# Shaping a minibinder against a Sphingobium head-tail adaptor protein

The target, a head-tail adaptor protein from Sphingobium or possibly one domain of it: MKSVVALRLNRRVTILRRAEARDPTYNTVQVEWVPLGSVWAEVRDLLPSRAERVAEAVDLAQRPSRVRMRYRTDVDTTKRLSWDGRTFLIVSGPAELGNREGIELVAEELSTVGQEP

The starting design, an 84-residue minibinder: SLAELAKLYSPKEFEEIVELLKRLDEETLREVVELIKNDPDIRKDFLRFMKEIGVPNASLLSREEFRRIVLDFIEDVREMRAAQ

In silico complex, binder last:
Amino acid sequence: MKSVVALRLNRRVTILRRAEARDPTYNTVQVEWVPLGSVWAEVRDLLPSRAERVAEAVDLAQRPSRVRMRYRTDVDTTKRLSWDGRTFLIVSGPAELGNREGIELVAEELSTVGQEP
Amino acid sequence: SLAELAKLYSPKEFEEIVELLKRLDEETLREVVELIKNDPDIRKDFLRFMKEIGVPNASLLSREEFRRIVLDFIEDVREMRAAQ
């Protein structure tokens, strides 16, 4: 199988990792999302297939994005992505592209998948 | 090289990012200058990147993590430029 390689890197994406900060006054743990990296990525809004549109008309308001970037090993579903002031949950991936040439993720904007810290 | 960066931005723009820029070593600052000095679009991209990194939770980044993120930005822009 030939490698899939031509990435059209068109958007600057920040990768976020979860961090915990302790508030000693209230004895609580605050979850914060801090930068892990910033990369050019190929971001493409996915449209549901014709079958998916017919079967899940209510879900057509959801707009997952396909995100492809150069290969790295520190991105998975425990991370989040941010671009254009919007935060995205990684719902699928990483899937390797080619022979360690890239990774593919699927992301959904946080407001469409529910509210989380 | 902070002085060179100060000349590439307005005083207000520079004030927004100078404290983060001070966390970088001189070699990294020189690489940033070389990246942005002749490209106004990348200059704008770098400013936006630094402001995004400068959100309050960036204080949880170690100095090494921050430097790595800036170096990643530089390398990624160079690779994007080469692919064009």

The site lay mostly on the target's strands, including a stretch from E32 to W40, with the arginines R12, R17 and R70 supplying positive charge. The binder covered it with helix 4, helix 5 and the loop between them. Hydrophobic binder residues such as F49, I53, L60, L61 and I69 rested along the E32 to W40 stretch, while the binder's E65 and D76 paired with the arginines.

All structures and outcomes here were computed, and none was confirmed by experiment. Each round altered the working design, the best one up to that point, and was compared with it.

## 1. L60A and F73E

L60A with F73E weakened predicted binding. The binder's loop residue L60 had rested against the target's E32 and V34, and F73 in helix 5 against the target's R12. The variant could not be placed reliably. Both substitutions removed hydrophobic bulk, so either could have been responsible.

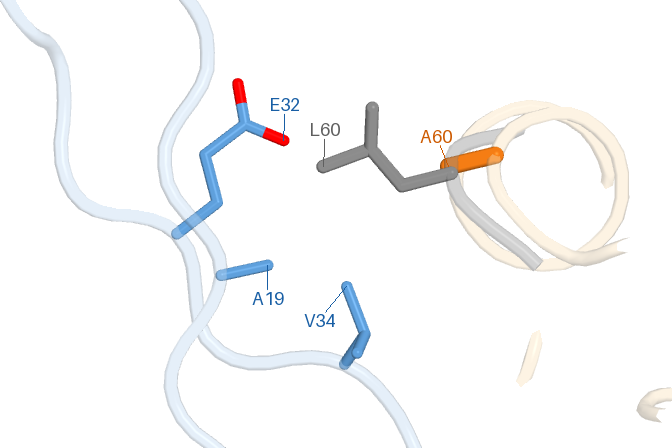
L60A, overlaid on the earlier pose near the target's E32 and V34, with the old side chain in gray, the new one in orange and target residues in blue. Each close-up shows one of several predicted models, with close polar atoms joined by dashes; some don't hold up in repeat predictions, and the text doesn't count them.

## 2. E52D and D72L

The calculation disfavored E52D combined with D72L. E52 in helix 4 had only grazed the target's T14, and D72 in helix 5 the target's R72. Shortening one acid and making the other hydrophobic left no dependable pose, which such faint contacts do little to explain.

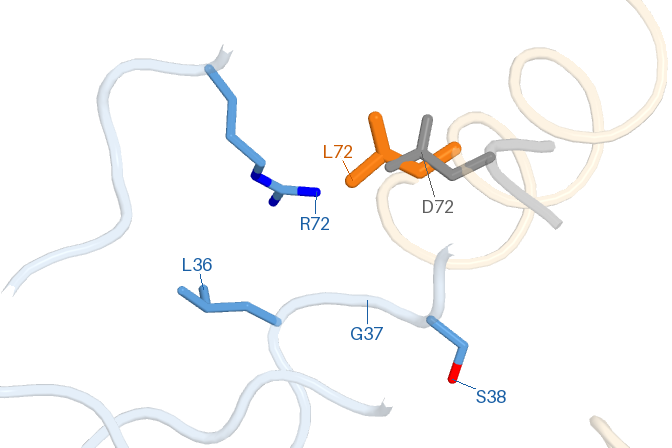
D72L beside the target's L36, G37, S38 and R72.

## 3. N57S

N57S ranked about the same and was not kept. The loop asparagine had leaned on the target's V34, whereas serine brushed its W33, V34 and P35. A smaller polar side chain seemed tolerable here.

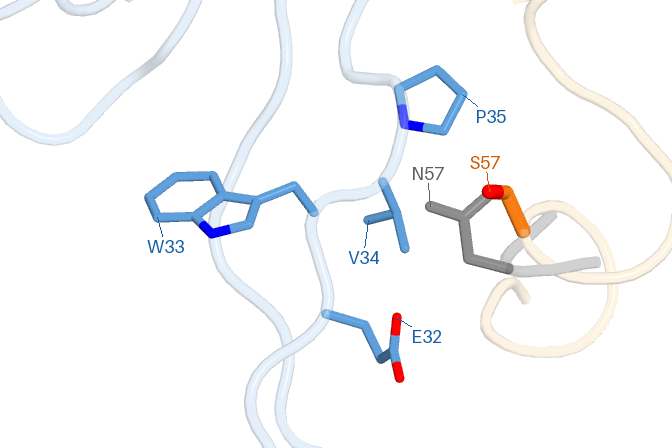
N57S next to the target's E32, W33, V34 and P35.

## 4. E65W and M80N

With E65W and M80N, both in helix 5, the design ranked worse. E65 had formed a salt bridge with the target's R17, and M80 had lain against its L9 and W40. No trustworthy pose emerged. Tryptophan cannot supply the negative charge, and asparagine is a poor partner for hydrophobic neighbors, so both were plausible causes.

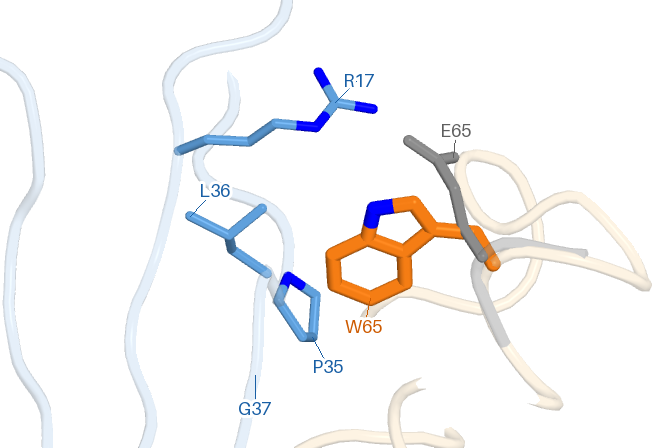
E65W, overlaid on the earlier pose near the target's R17 and P35.

## 5. P56N

P56N made predicted binding much stronger, and this variant became the working design. The proline in helix 4 had made no lasting target contact. Asparagine settled against the target's L16 and hydrogen-bonded to its S82.

A turn away, the binder's E52 gained hydrogen bonds to the target's S82 and G85 backbone, plus contact with W83, although the binder's I69 lost the target's L36. Replacing proline with a flexible, polar residue apparently let this end of the helix engage a further patch of the target.

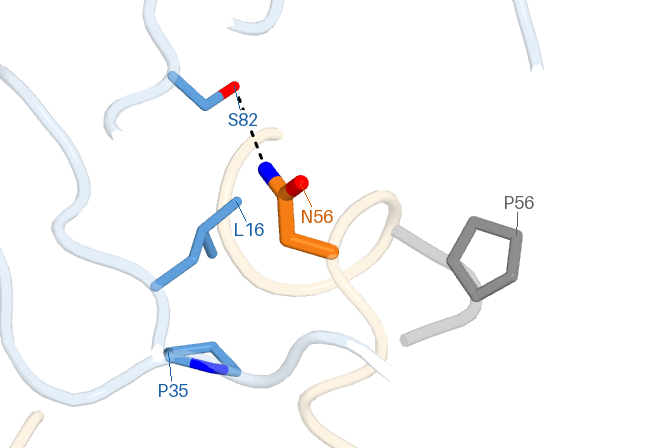
P56N near the target's L16, P35 and S82, with the old binder overlaid on the new pose.

## 6. E52K and L61A

Pairing E52K with L61A ranked far worse. E52 had held the target's S82, W83 and G85, while the loop's L61 covered its V34 and P35. The variant had no reliable pose. Lysine's side chain cannot accept hydrogen bonds as glutamate's does, and alanine covers little surface, but their effects could not be separated.

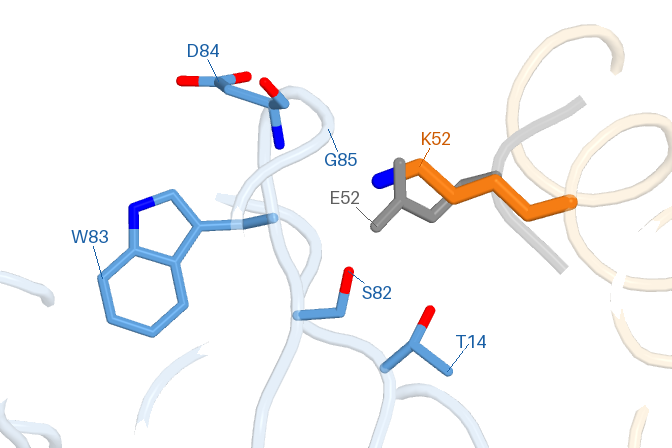
E52K among the target's T14, S82, W83, D84 and G85.

## 7. E52T

On its own, E52T weakened predicted binding sharply. Threonine only skimmed the target's T14 and S82, giving up glutamate's hydrogen bonds, and the binder's N56 also lost its bond to S82. New contacts from the binder's I69 and E79 to the target's L36 and R70, respectively, did not compensate. Threonine was probably too short to reach.

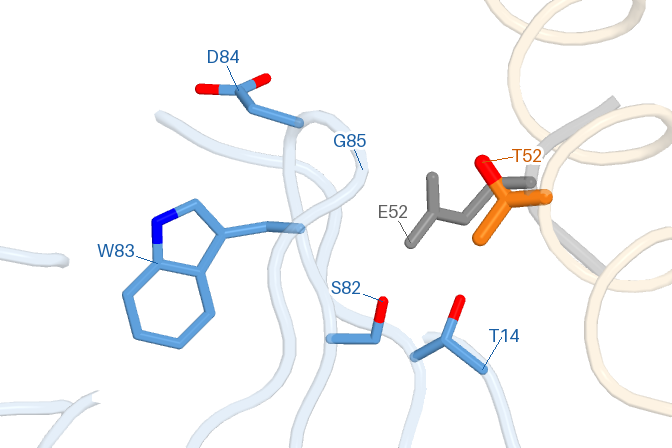
E52T facing the target's T14 and S82 through G85.

## 8. D45A

D45A was strongly disfavored by the calculation. This helix 4 aspartate had made only glancing contact with the target's W40, and alanine made nothing steady. The binder's N56 even gained contact with the target's P35, and E79 a salt bridge to its R70. The contacts do not explain the drop, though losing a negative charge at an arginine-rich site may have mattered.

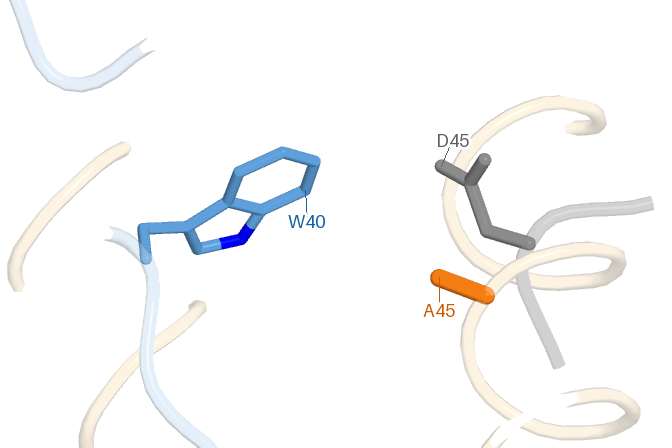
D45A beside the target's W40.

## 9. F49L and I69Q

Predicted binding was much weaker with F49L and I69Q. F49 in helix 4 had sat against the target's S38, and I69 in helix 5 against its P35. The pose became uncertain. One substitution shrank a hydrophobic contact and the other made one polar, and either could have loosened the fit.

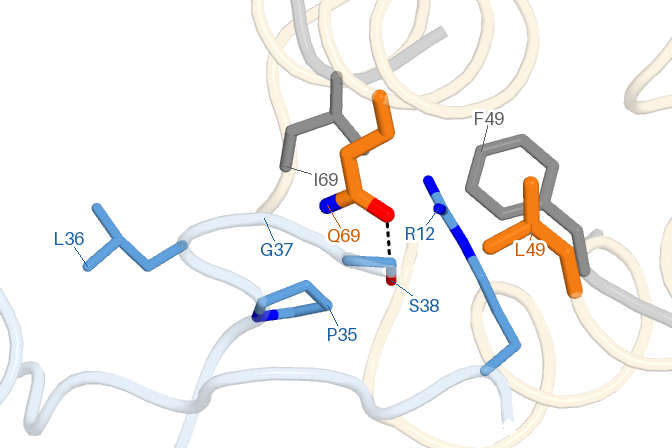
I69Q and F49L near the target's R12 and P35 through S38.

## 10. N57Y and I69E

N57Y together with I69E ranked far worse. In the working design, N57 hydrogen-bonded to the backbone of the target's W33, and I69 touched its P35. No convincing complex was modelled. Tyrosine may have crowded the loop, or glutamate may have put a charge against a nonpolar surface.

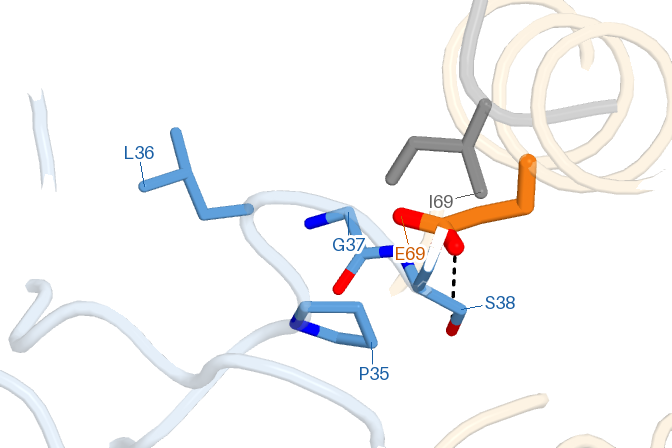
I69E alongside the target's P35, L36, G37 and S38.

## 11. L60F and D76N

The calculation heavily disfavored L60F with D76N. L60 had fitted against the target's E32 and V34, while D76 in helix 5 formed salt bridges with its R12 and R70. The variant found no secure placement. Asparagine keeps aspartate's shape without its charge, making it a natural suspect, but the bulkier phenylalanine could also have contributed.

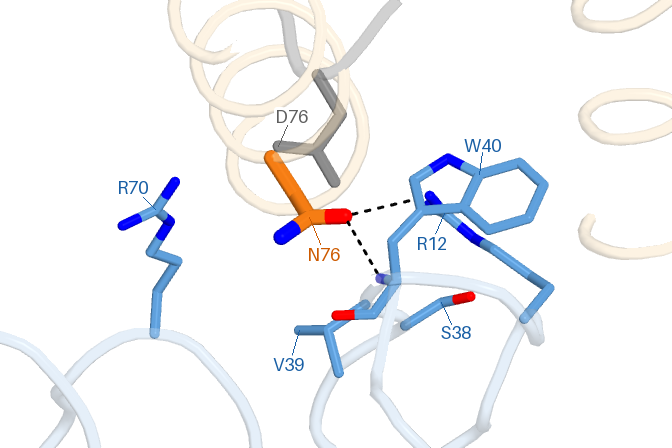
D76N near the target's R12, V39, W40 and R70.

## 12. N56M

N56M ranked worse. Methionine lay against the target's T14, L16 and S82, but asparagine's hydrogen bond disappeared, as did the binder's E52 contacts with the target's S82, W83 and G85. Helix 5 gained contacts with the target's L36, V39 and W40, to no net benefit. Simply removing proline thus seemed insufficient: asparagine probably also supported the polar network around E52.

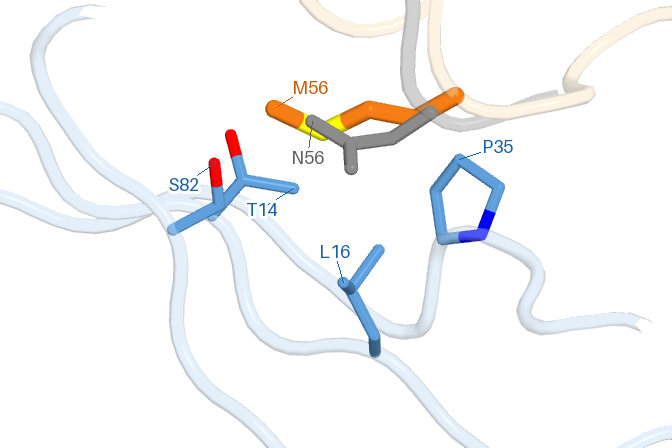
N56M by the target's T14, L16, P35 and S82.

## 13. I69Y and E79H

I69Y plus E79H, both in helix 5, left predicted binding far weaker. I69 had contacted the target's P35, and E79 had just reached its R70. The resulting pose was unreliable. Tyrosine may have been too large, but every change at position 69 came with a second substitution, so its role remained unproven.

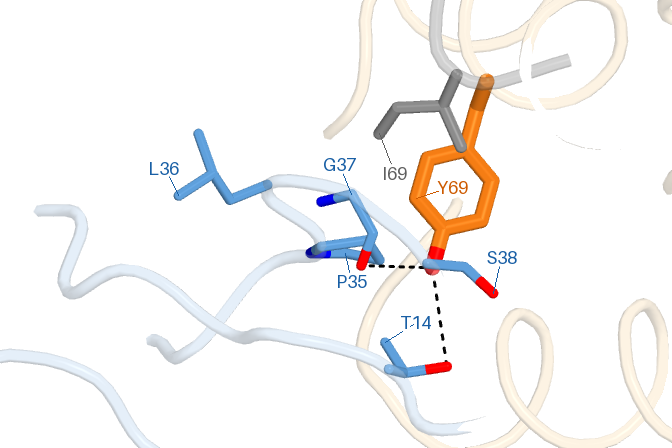
I69Y near the target's T14 and P35 through S38.

## 14. F73Q

Alone, F73Q was strongly disfavored. Phenylalanine had lain against the target's R12, and with glutamine no pose could be trusted. An aromatic ring offers a broad surface for arginine's flat, charged group. Losing it could explain this result and may have contributed in round 1.

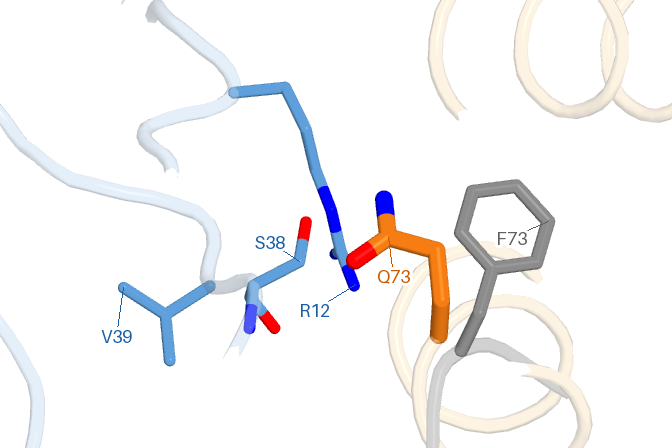
F73Q, overlaid on the earlier pose near the target's R12, S38 and V39.

## 15. E52S

The E52S variant ranked far worse. Serine kept none of glutamate's contacts with the target's S82, W83 and G85, and the binder shifted, with N56 leaving the target's L16 and S82. Helix 5 picked up the target's L36, V39 and R72, but that was not enough. Like threonine, serine appeared too short.

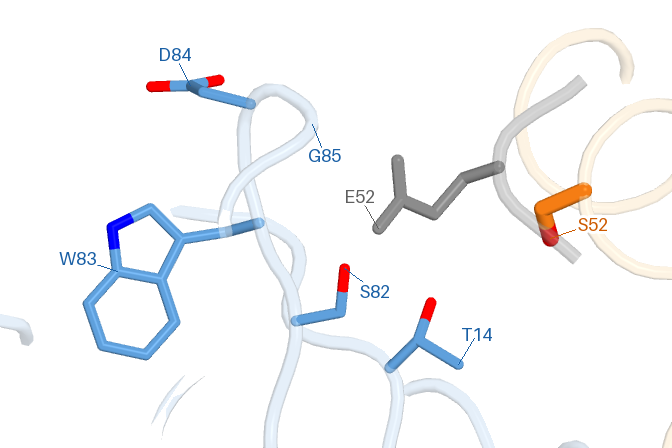
E52S opposite the target's T14 and S82 through G85.

## 16. L61W

Predicted binding became much weaker with L61W. Leucine had nestled against the target's V34 and P35, whereas the tryptophan variant could not be positioned with confidence. The large, rigid ring probably did not fit this part of the loop.

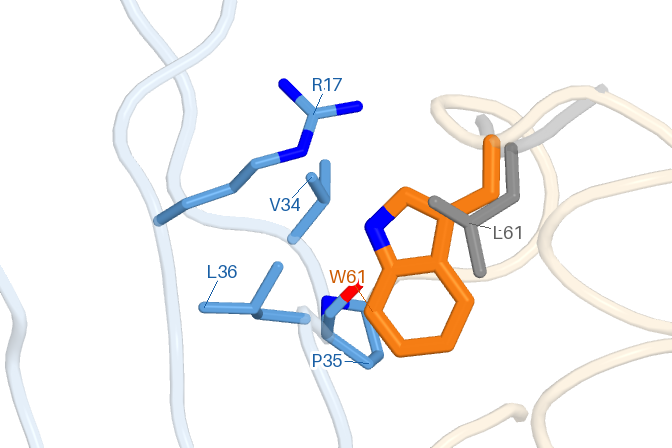
L61W, overlaid on the earlier pose near the target's R17, V34, P35 and L36.

## 17. D72E and F73Y

The calculation favored D72E with F73Y, and both were carried into the working design. D72 had lacked a steady partner, while the longer glutamate lightly touched the target's L36 and R72. Tyrosine preserved the aromatic contact with the target's R12.

Elsewhere, the binder's D45 gained a salt bridge and close contact with the target's R12, and I69 regained its L36, while E52 lost its W83. A fuller grip on R12 may explain the gain, but neither substitution was tried alone.

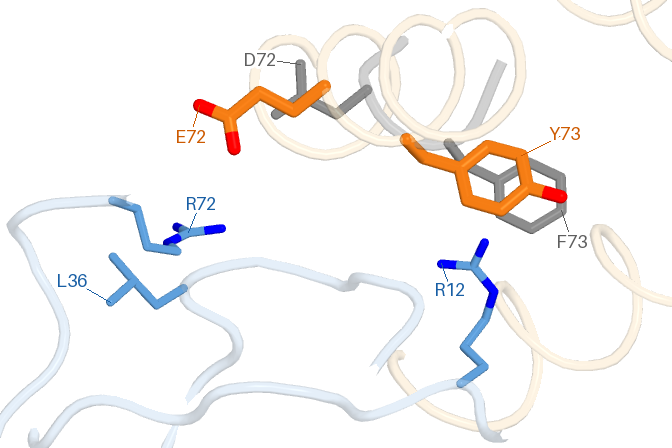
F73Y and D72E near the target's R12, L36 and R72.

## 18. R48Q and E52Q

R48Q and E52Q left the ranking about level and were not kept. R48 in helix 4 had no stable contact, and its replacement grazed the target's R12. E52, by then hydrogen-bonded to the target's S82 and D84 backbone, gave way to a glutamine bonded to its T14. Length and hydrogen bonding may matter more than negative charge at position 52, although R48Q could have masked a cost.

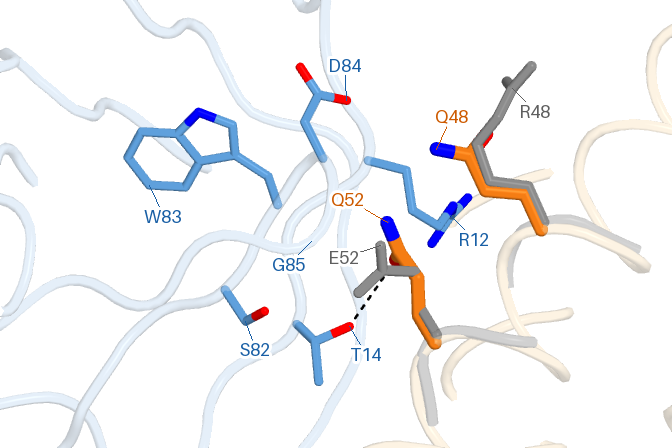
E52Q and R48Q near the target's R12, T14 and S82 through G85.

## What this target wants from a binder

The best design came from round 17. It carried P56N, D72E and F73Y and ranked far better than the start, with a confidently predicted interface.

Its sequence: SLAELAKLYSPKEFEEIVELLKRLDEETLREVVELIKNDPDIRKDFLRFMKEIGVNNASLLSREEFRRIVLEYIEDVREMRAAQ

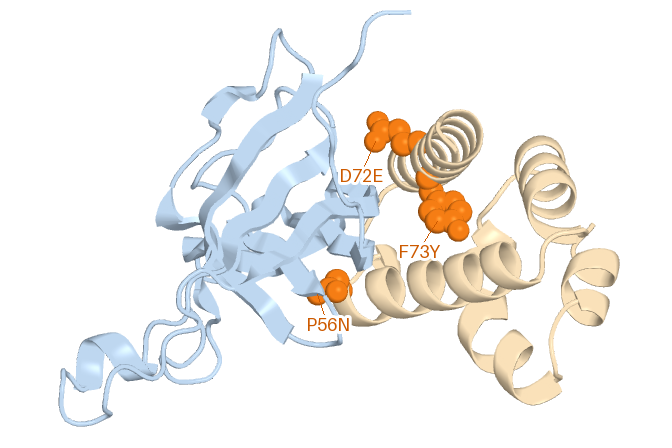
The final complex, with the target in pale blue, the binder in pale orange and the side chains that differ from the start as orange spheres.

The predictions favored a long, polar side chain at binder position 52, where glutamate reached the target's S82 and nearby backbone, and asparagine at 56, against the target's L16. Serine or threonine at 52, and proline or methionine at 56, were disfavored.

Around the target's R12, the calculation preferred an aromatic ring at binder position 73 and aspartate over alanine at 45. Tyrosine at 73 was favored in combination with glutamate at 72. The binder's D76 and E65 supplied further salt bridges to the target's arginines and look worth keeping, though they were changed only in pairs with other residues.

Along the target's E32 to W40, the modelled interface rested on the binder's hydrophobic F49, I53, L60, L61, I69 and M80. Tryptophan at 61 was disfavored by itself, while the evidence at 49, 60, 69 and 80 came from paired substitutions, and I53 went untested. Overall, the predictions favored keeping these side chains at their existing size, and avoiding the loss of the aromatic ring or the acids beside the target's R12.